User: What is the target, and where does the antibody sit on it?

Target: MDIHIKIVPHKEQRYNTVGDYWIEDGVIQIRVSEMGNEDYEFLTLDHEIHEIYLCLKRGIKFEDIDKFDMDFEKDRELGLYSFNDEPGDYKEAPYHREHQFASMIEEIVSSEYFR

Starting Fv: VH: QVQLVQSGAEVKKPGSSVKVSCKASGYLFIKSSLHWVRQAPGQGLEWIGYILPFLDETEYNQKFKDKATITADESTNTAYMELSSLRSEDTAVYYCARPETRTSYWGQGTLVTVSS VL: DIQMTQSPSTLSASVGDRVTITCSASSSLVVVHWYQQKPGKAPKLLIYTTNKLQSGVPARFSGSGSGTEFTLTISSLQPDDFATYYCHQFGDYPTTFGQGTKVEVK

Predicted starting complex, target first:
Amino acid sequence: MDIHIKIVPHKEQRYNTVGDYWIEDGVIQIRVSEMGNEDYEFLTLDHEIHEIYLCLKRGIKFEDIDKFDMDFEKDRELGLYSFNDEPGDYKEAPYHREHQFASMIEEIVSSEYFR
Amino acid sequence: QVQLVQSGAEVKKPGSSVKVSCKASGYLFIKSSLHWVRQAPGQGLEWIGYILPFLDETEYNQKFKDKATITADESTNTAYMELSSLRSEDTAVYYCARPETRTSYWGQGTLVTVSS
Amino acid sequence: DIQMTQSPSTLSASVGDRVTITCSASSSLVVVHWYQQKPGKAPKLLIYTTNKLQSGVPARFSGSGSGTEFTLTISSLQPDDFATYYCHQFGDYPTTFGQGTKVEVK
Repeated sequence: MDIHIKIVPHKEQRYNTVGDYWIEDGVIQIRVSEMGNEDYEFLTLDHEIHEIYLCLKRGIKFEDIDKFDMDFEKDRELGLYSFNDEPGDYKEAPYHREHQFASMIEEIVSSEYFR
Repeated sequence: QVQLVQSGAEVKKPGSSVKVSCKASGYLFIKSSLHWVRQAPGQGLEWIGYILPFLDETEYNQKFKDKATITADESTNTAYMELSSLRSEDTAVYYCARPETRTSYWGQGTLVTVSS
Repeated sequence: DIQMTQSPSTLSASVGDRVTITCSASSSLVVVHWYQQKPGKAPKLLIYTTNKLQSGVPARFSGSGSGTEFTLTISSLQPDDFATYYCHQFGDYPTTFGQGTKVEVK
């Protein structure tokens, strides 16, 4: 299993998200947005890694995640969602369970990072 | 739990400036937008603008573009709004807020009174 | 800018009354949101996405509408419902509120 992680300018993300992942030629690609703060960047990475593995374990296709997230972003542009809403927080998201767990891990780790 | 705690009431003379603070806790401050809204006495709500700290991105209602300056300090998880060249019509309660669609978090409000 | 105009500005009502508040937008909107505000308090989200109740909001509240016309209805007014109500849109910047509707004791 090969995983490529890059911290990139936010403008280089595929869509408006601080953490993104997909599979390309058998390699898991992870992109975390530059935030000017390594602690926040690593927290985002911690979230993505746990979410990715739990999605793989349950057999959730990353294409289904992308489809849901892109539709969510279109709805945000129409005014149905505010900027601070995350697609994975909604029960309709195919990865909702995995997102909730990853968010709990992120919160636990944040207490140590920001001591 | 998300909390937004604002600085206390201010009494200012016309022509001066004021800086209202909003200290955030219970969420990852730098990756969320934080908004400012004002309410003049007996009046409705007006959106002033927002800041998204990790991009150093601000957006302003055109009405307030030359009046308000929104900033953030990531080290203290605190947003600020500075109002310049104060006039009596700037007297209002100023709120910070972190909106989500299914819920919205608001600070307690800061009364700014401008009088001679 | 999208102007949000509420009607009426003030409404006198008694407990048990059916209360209807309208919000007209200067341009077509997909959804609006409704806030309740009591004196000395920050606004509280009541209805999101036109017709969905925030957690803990009683079923006597409902919302409807589309395009440029939206409605908040209280089917049987209770003492806790005397407050000011605002419609809100964030589908276009600047985000805008209606001027408010005060529901007060008759």

Expert: The target is a large polyvalent protein associated domain-containing protein, possibly just one domain of it. The site combines the stretch from L78 to Y90, mostly loop, with a patch around M35, Y40 and E106 and the residues H10 and V18. Numbering is sequential along each chain, VH and VL included. All structures and outcomes here are computed, and none has been tested experimentally.

User: What does VH S33G do?

Expert: Computed binding goes down sharply. In CDR-H1, VH S33 hydrogen-bonds to target N84 through both side chain and backbone. Glycine keeps only the backbone bond and may leave the loop too flexible. The starting design remains the parent.

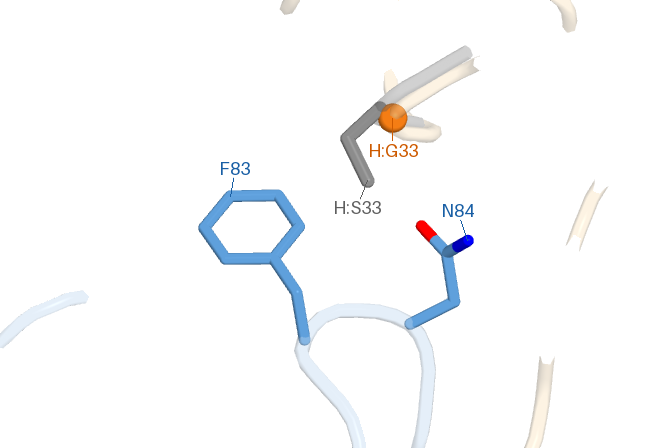
VH S33G beside target F83 and N84, with the old side chain gray, the new one orange and target residues blue. These views use one predicted model apiece and draw its polar contacts as dashes; a bond that most other predictions lack is treated as absent in the text.

User: And VH P99F, in CDR-H3?

Expert: This mutant outperforms the parent in silico and replaces it. Both residues hydrogen-bond through their backbone to target S82 and N84, and the new ring finds no contact of its own. Elsewhere, VH K31 gains a salt bridge to target E86, while VH T101 loses its bond to the backbone of target L80. The benefit may come indirectly, from a change in loop shape.

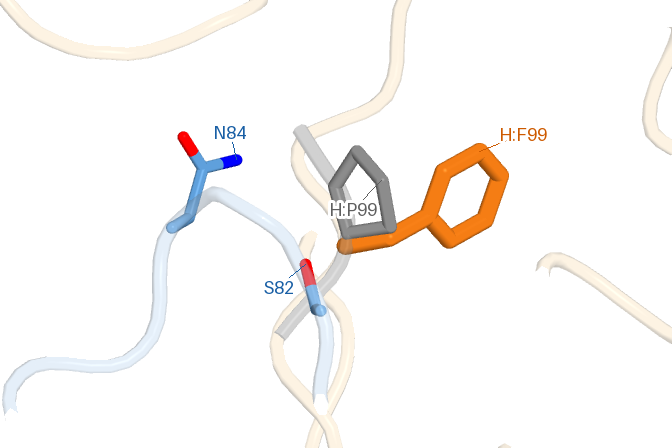
VH P99F with target S82 and N84.

User: How does VH L28F fare?

Expert: Computed binding goes up, making this the new parent. The CDR-H1 leucine lies against target Y40 and E106, and phenylalanine reaches target M35 and L43 as well. The larger ring probably covers this mostly hydrophobic patch more fully.

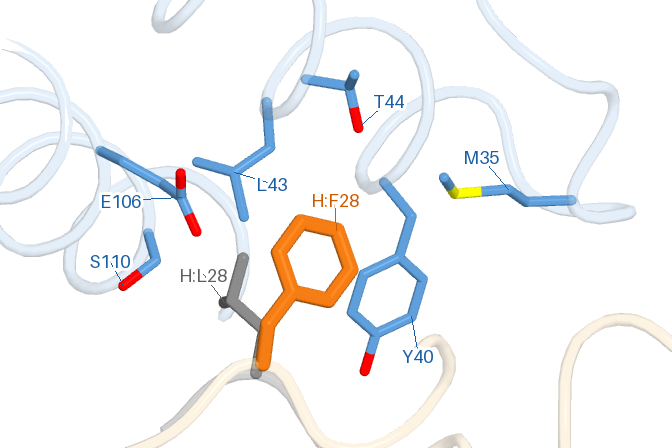
VH L28F among target M35, Y40, L43, T44, E106 and S110.

User: What about VL Q54H?

Expert: Computed binding is essentially unchanged, so the parent stays. Neither residue at this CDR-L2 position makes lasting contact with the target.

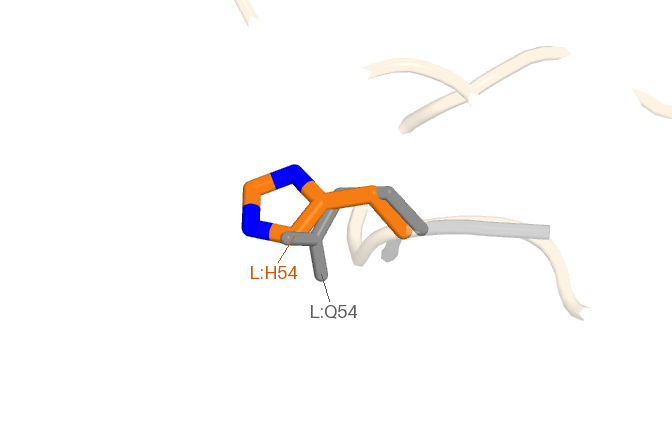
VL Q54H, with no target residue near enough to draw.

User: What happens with VH L55Y?

Expert: It underperforms in silico and is dropped. The CDR-H2 leucine rests on target H10. Tyrosine keeps that contact, touches target F83 and hydrogen-bonds to target N16, but VH F28 loses touch with target E106. Accommodating the ring may shift the antibody at a cost elsewhere.

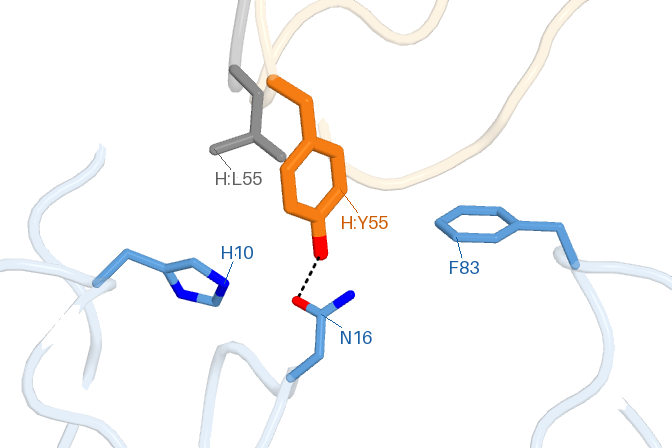
VH L55Y with target H10, N16 and F83.

User: And VH R98K?

Expert: The mutant is level with the parent in silico and is not kept. Lysine preserves the positive charge at this CDR-H3 position and lies against target N84 as arginine does.

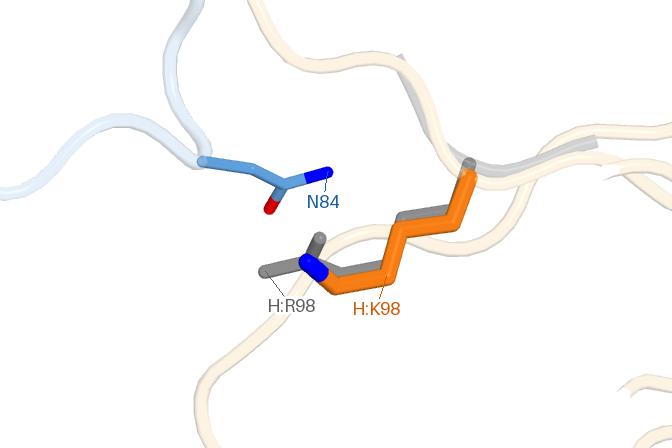
VH R98K next to target N84.

User: What does VH F28W give?

Expert: Computed binding goes down steeply, so phenylalanine stays. Tryptophan touches the same patch, adds target T44 and hydrogen-bonds to target E106. However, framework residue VH N77 loses its hydrogen bond to target Y40. The indole may be too bulky to fit without disturbing its neighbours.

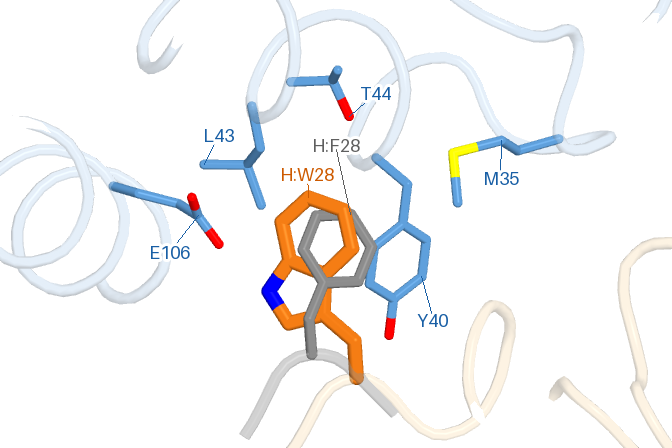
VH F28W among target M35, Y40, L43, T44 and E106.

User: How about VH S33Y + VH R98T + VH T101Y + VL V31F?

Expert: The combination badly underperforms in silico and is discarded. The model cannot place it reliably, so its contacts are unknown. In the parent, these positions meet target L80, Y81, S82, N84 and D85. Replacing small side chains with aromatics could crowd that loop, but no single mutation can be blamed.

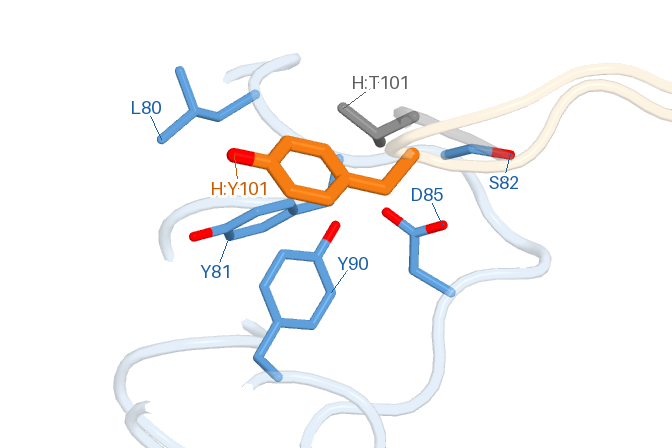
VH T101Y, overlaid on the parent's pose, with target L80, Y81, S82, D85 and Y90.

User: And VH F28V?

Expert: Computed binding goes down, and the parent stands. Valine still touches target Y40, L43 and E106 but falls short of M35, while VH K31 switches its salt bridge from target E86 to E106. Leucine also misses M35, which suggests that phenylalanine has the reach this patch needs without the bulk of tryptophan.

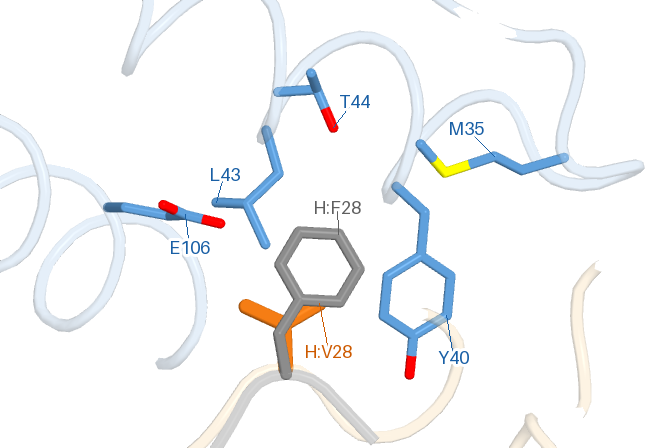
VH F28V among target M35, Y40, L43, T44 and E106.

User: What is the effect of VH L52A?

Expert: This one underperforms in silico and is set aside. Like leucine, alanine in CDR-H2 touches target F83, but it offers less hydrophobic surface. VH S33 and L55 now meet F83 too, and VH L55 leaves target H10, as though the neighbours were shifting to fill a gap.

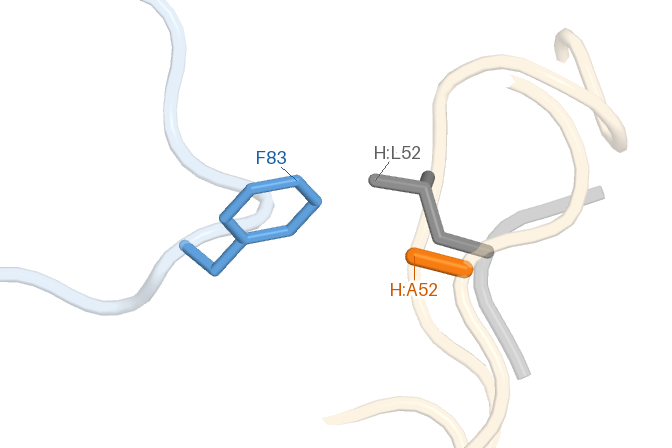
VH L52A against target F83.

User: What about VH F28P + VH K31Y + VH F54Y + VH L55F?

Expert: Computed binding goes down a long way, leaving the parent in place. No dependable pose emerges. The mutations remove the ring at VH 28 and the lysine that pairs with target E86, and they alter the CDR-H2 residues facing target H10, V18 and M35. Their separate effects cannot be resolved.

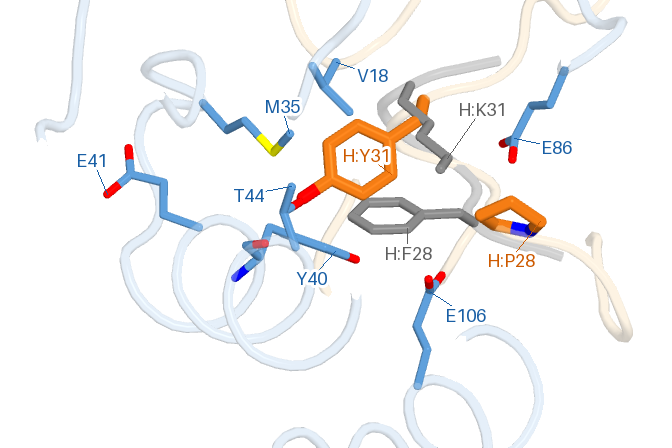
VH F28P + VH K31Y, overlaid on the parent's pose, with target V18, M35, Y40, E41, T44, E86 and E106.

User: And VH R98N?

Expert: Computed binding holds about steady, and the mutation is not adopted. Asparagine hydrogen-bonds to target N84, where arginine simply rests against it. Since lysine also performs similarly, neither a long side chain nor a positive charge seems essential here.

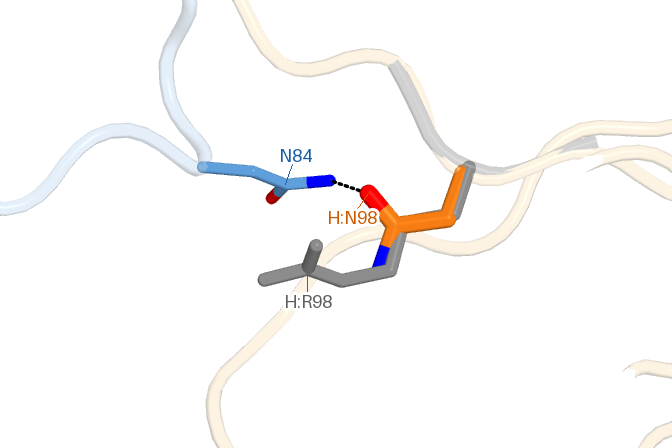
VH R98N next to target N84.

User: How does VH S32Y + VH S33L + VH R98K + VL D92G do?

Expert: It outperforms the parent in silico, and all four mutations are carried forward. VH S32 only grazes target N84, whereas tyrosine lies against N84 and E86 and hydrogen-bonds to E86. VH L33 gives up serine's side-chain bond to N84 but keeps the backbone bond and adds hydrophobic contact with target F83. VH K98 just brushes N84, and VL 92, in CDR-L3, has no stable contact before or after.

The CDR-H1 changes are a plausible source of the gain, though neither is tested alone. The result also suggests that glycine's problem at VH 33 goes beyond a missing hydroxyl.

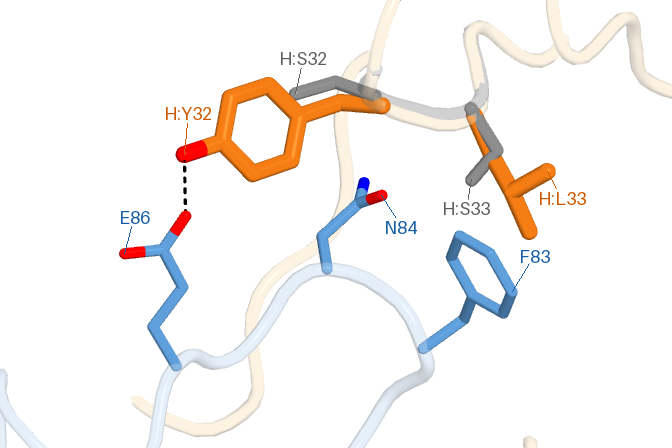
VH S32Y + VH S33L with target F83, N84 and E86.

User: What does VH F28L + VH Y32R + VH T101K + VH R102V do?

Expert: It underperforms by a wide margin in silico and is not kept. Its placement is too uncertain to read contacts from. It replaces both CDR-H1 rings, along with VH T101, which hydrogen-bonds to target S82 and D85, and VH R102, which bonds to the backbone of target D89 and lies against Y90. Any of these changes could contribute.

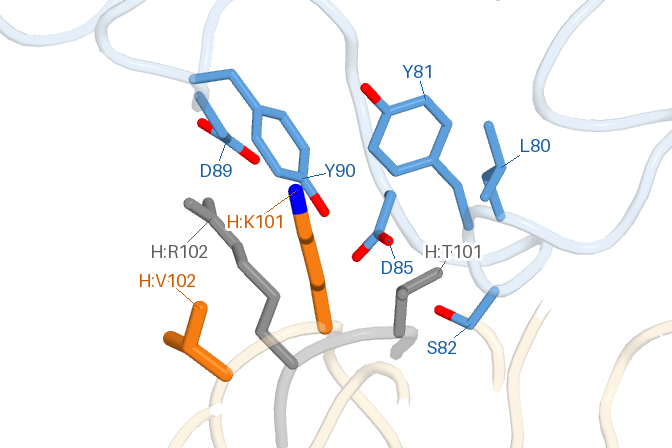
VH T101K + VH R102V with target L80, Y81, S82, D85, D89 and Y90.

User: And VH L33W + VH T101S + VL T49V + VL F90Y?

Expert: Computed binding goes down heavily, so the parent is retained. VH W33 keeps the backbone bond to target N84 and the contact with F83, but VH L52 loses F83, perhaps through crowding. VH S101 still bonds to target D85, while trading the bond to the S82 backbone for one to Y90. VL 49 still only skims target L80, and VL Y90 touches target Y81 and S82 as phenylalanine does. These modest shifts do not clearly explain so large a drop.

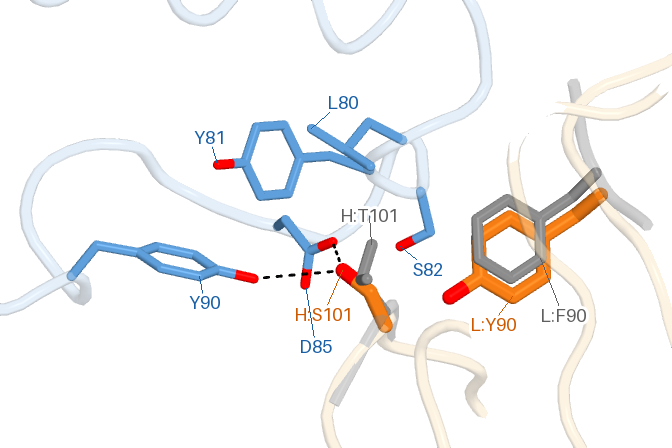
VH T101S + VL F90Y with target L80, Y81, S82, D85 and Y90.

User: What about VH Y32N + VH F54M + VH T101V + VL F90M?

Expert: This mutant strongly underperforms in silico and is dropped. VH N32 no longer reaches target E86, VH M54 trades target H10 for Y40, and VL M90 loses target Y81. VH V101 lacks threonine's hydroxyl and keeps only its backbone hydrogen bond to target D85. VH F28 also slips off target M35 and Y40. The losses are widespread, so the cause may be shared.

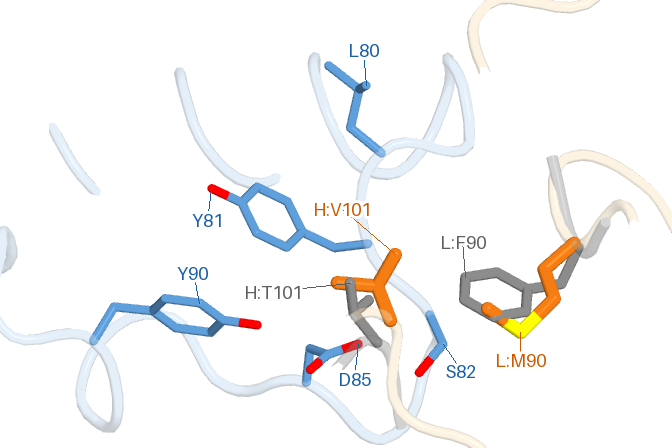
VH T101V + VL F90M with target L80, Y81, S82, D85 and Y90.

User: Which design is best overall?

Expert: The current parent, carrying VH L28F + VH S32Y + VH S33L + VH R98K + VH P99F + VL D92G. It far outperforms the starting design in silico, and its interface is predicted with confidence.

Final Fv: VH: QVQLVQSGAEVKKPGSSVKVSCKASGYFFIKYLLHWVRQAPGQGLEWIGYILPFLDETEYNQKFKDKATITADESTNTAYMELSSLRSEDTAVYYCAKFETRTSYWGQGTLVTVSS VL: DIQMTQSPSTLSASVGDRVTITCSASSSLVVVHWYQQKPGKAPKLLIYTTNKLQSGVPARFSGSGSGTEFTLTISSLQPDDFATYYCHQFGGYPTTFGQGTKVEVK

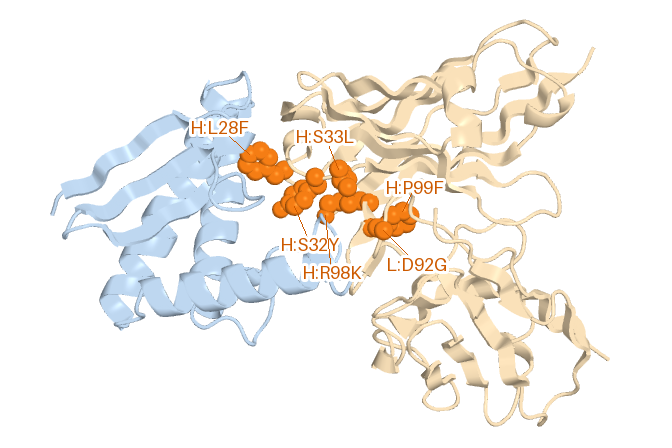
The whole final complex, with the target pale blue, the antibody pale orange and side chains that differ from the start shown as orange spheres.

User: So what does this target want from a binder?

Expert: The predictions favor phenylalanine at VH 28, covering target M35, Y40 and L43, and leucines at VH 52 and 55, against target F83 and H10. They also favor phenylalanine over proline at VH 99, whose backbone bonds to target S82 and N84. VH Y32 and L33 are favored as part of a combination, meeting target E86, N84 and F83.

The best model also uses a positive charge at VH K31 for target E86, a small hydroxyl side chain at VH T101 for S82 and D85, and VH R102 for D89 and Y90. Rings at VH F54 and VL F90 cover target H10 and Y81, respectively. These positions are only changed in groups, so their individual importance is less certain. VH 98 and VL 54 tolerate the substitutions tried.

The predictions argue against glycine at VH 33, alanine at VH 52, tyrosine at VH 55, and valine or tryptophan at VH 28. They favor side chains sized to their patch, since extra contacts from a larger ring can come with lower computed binding.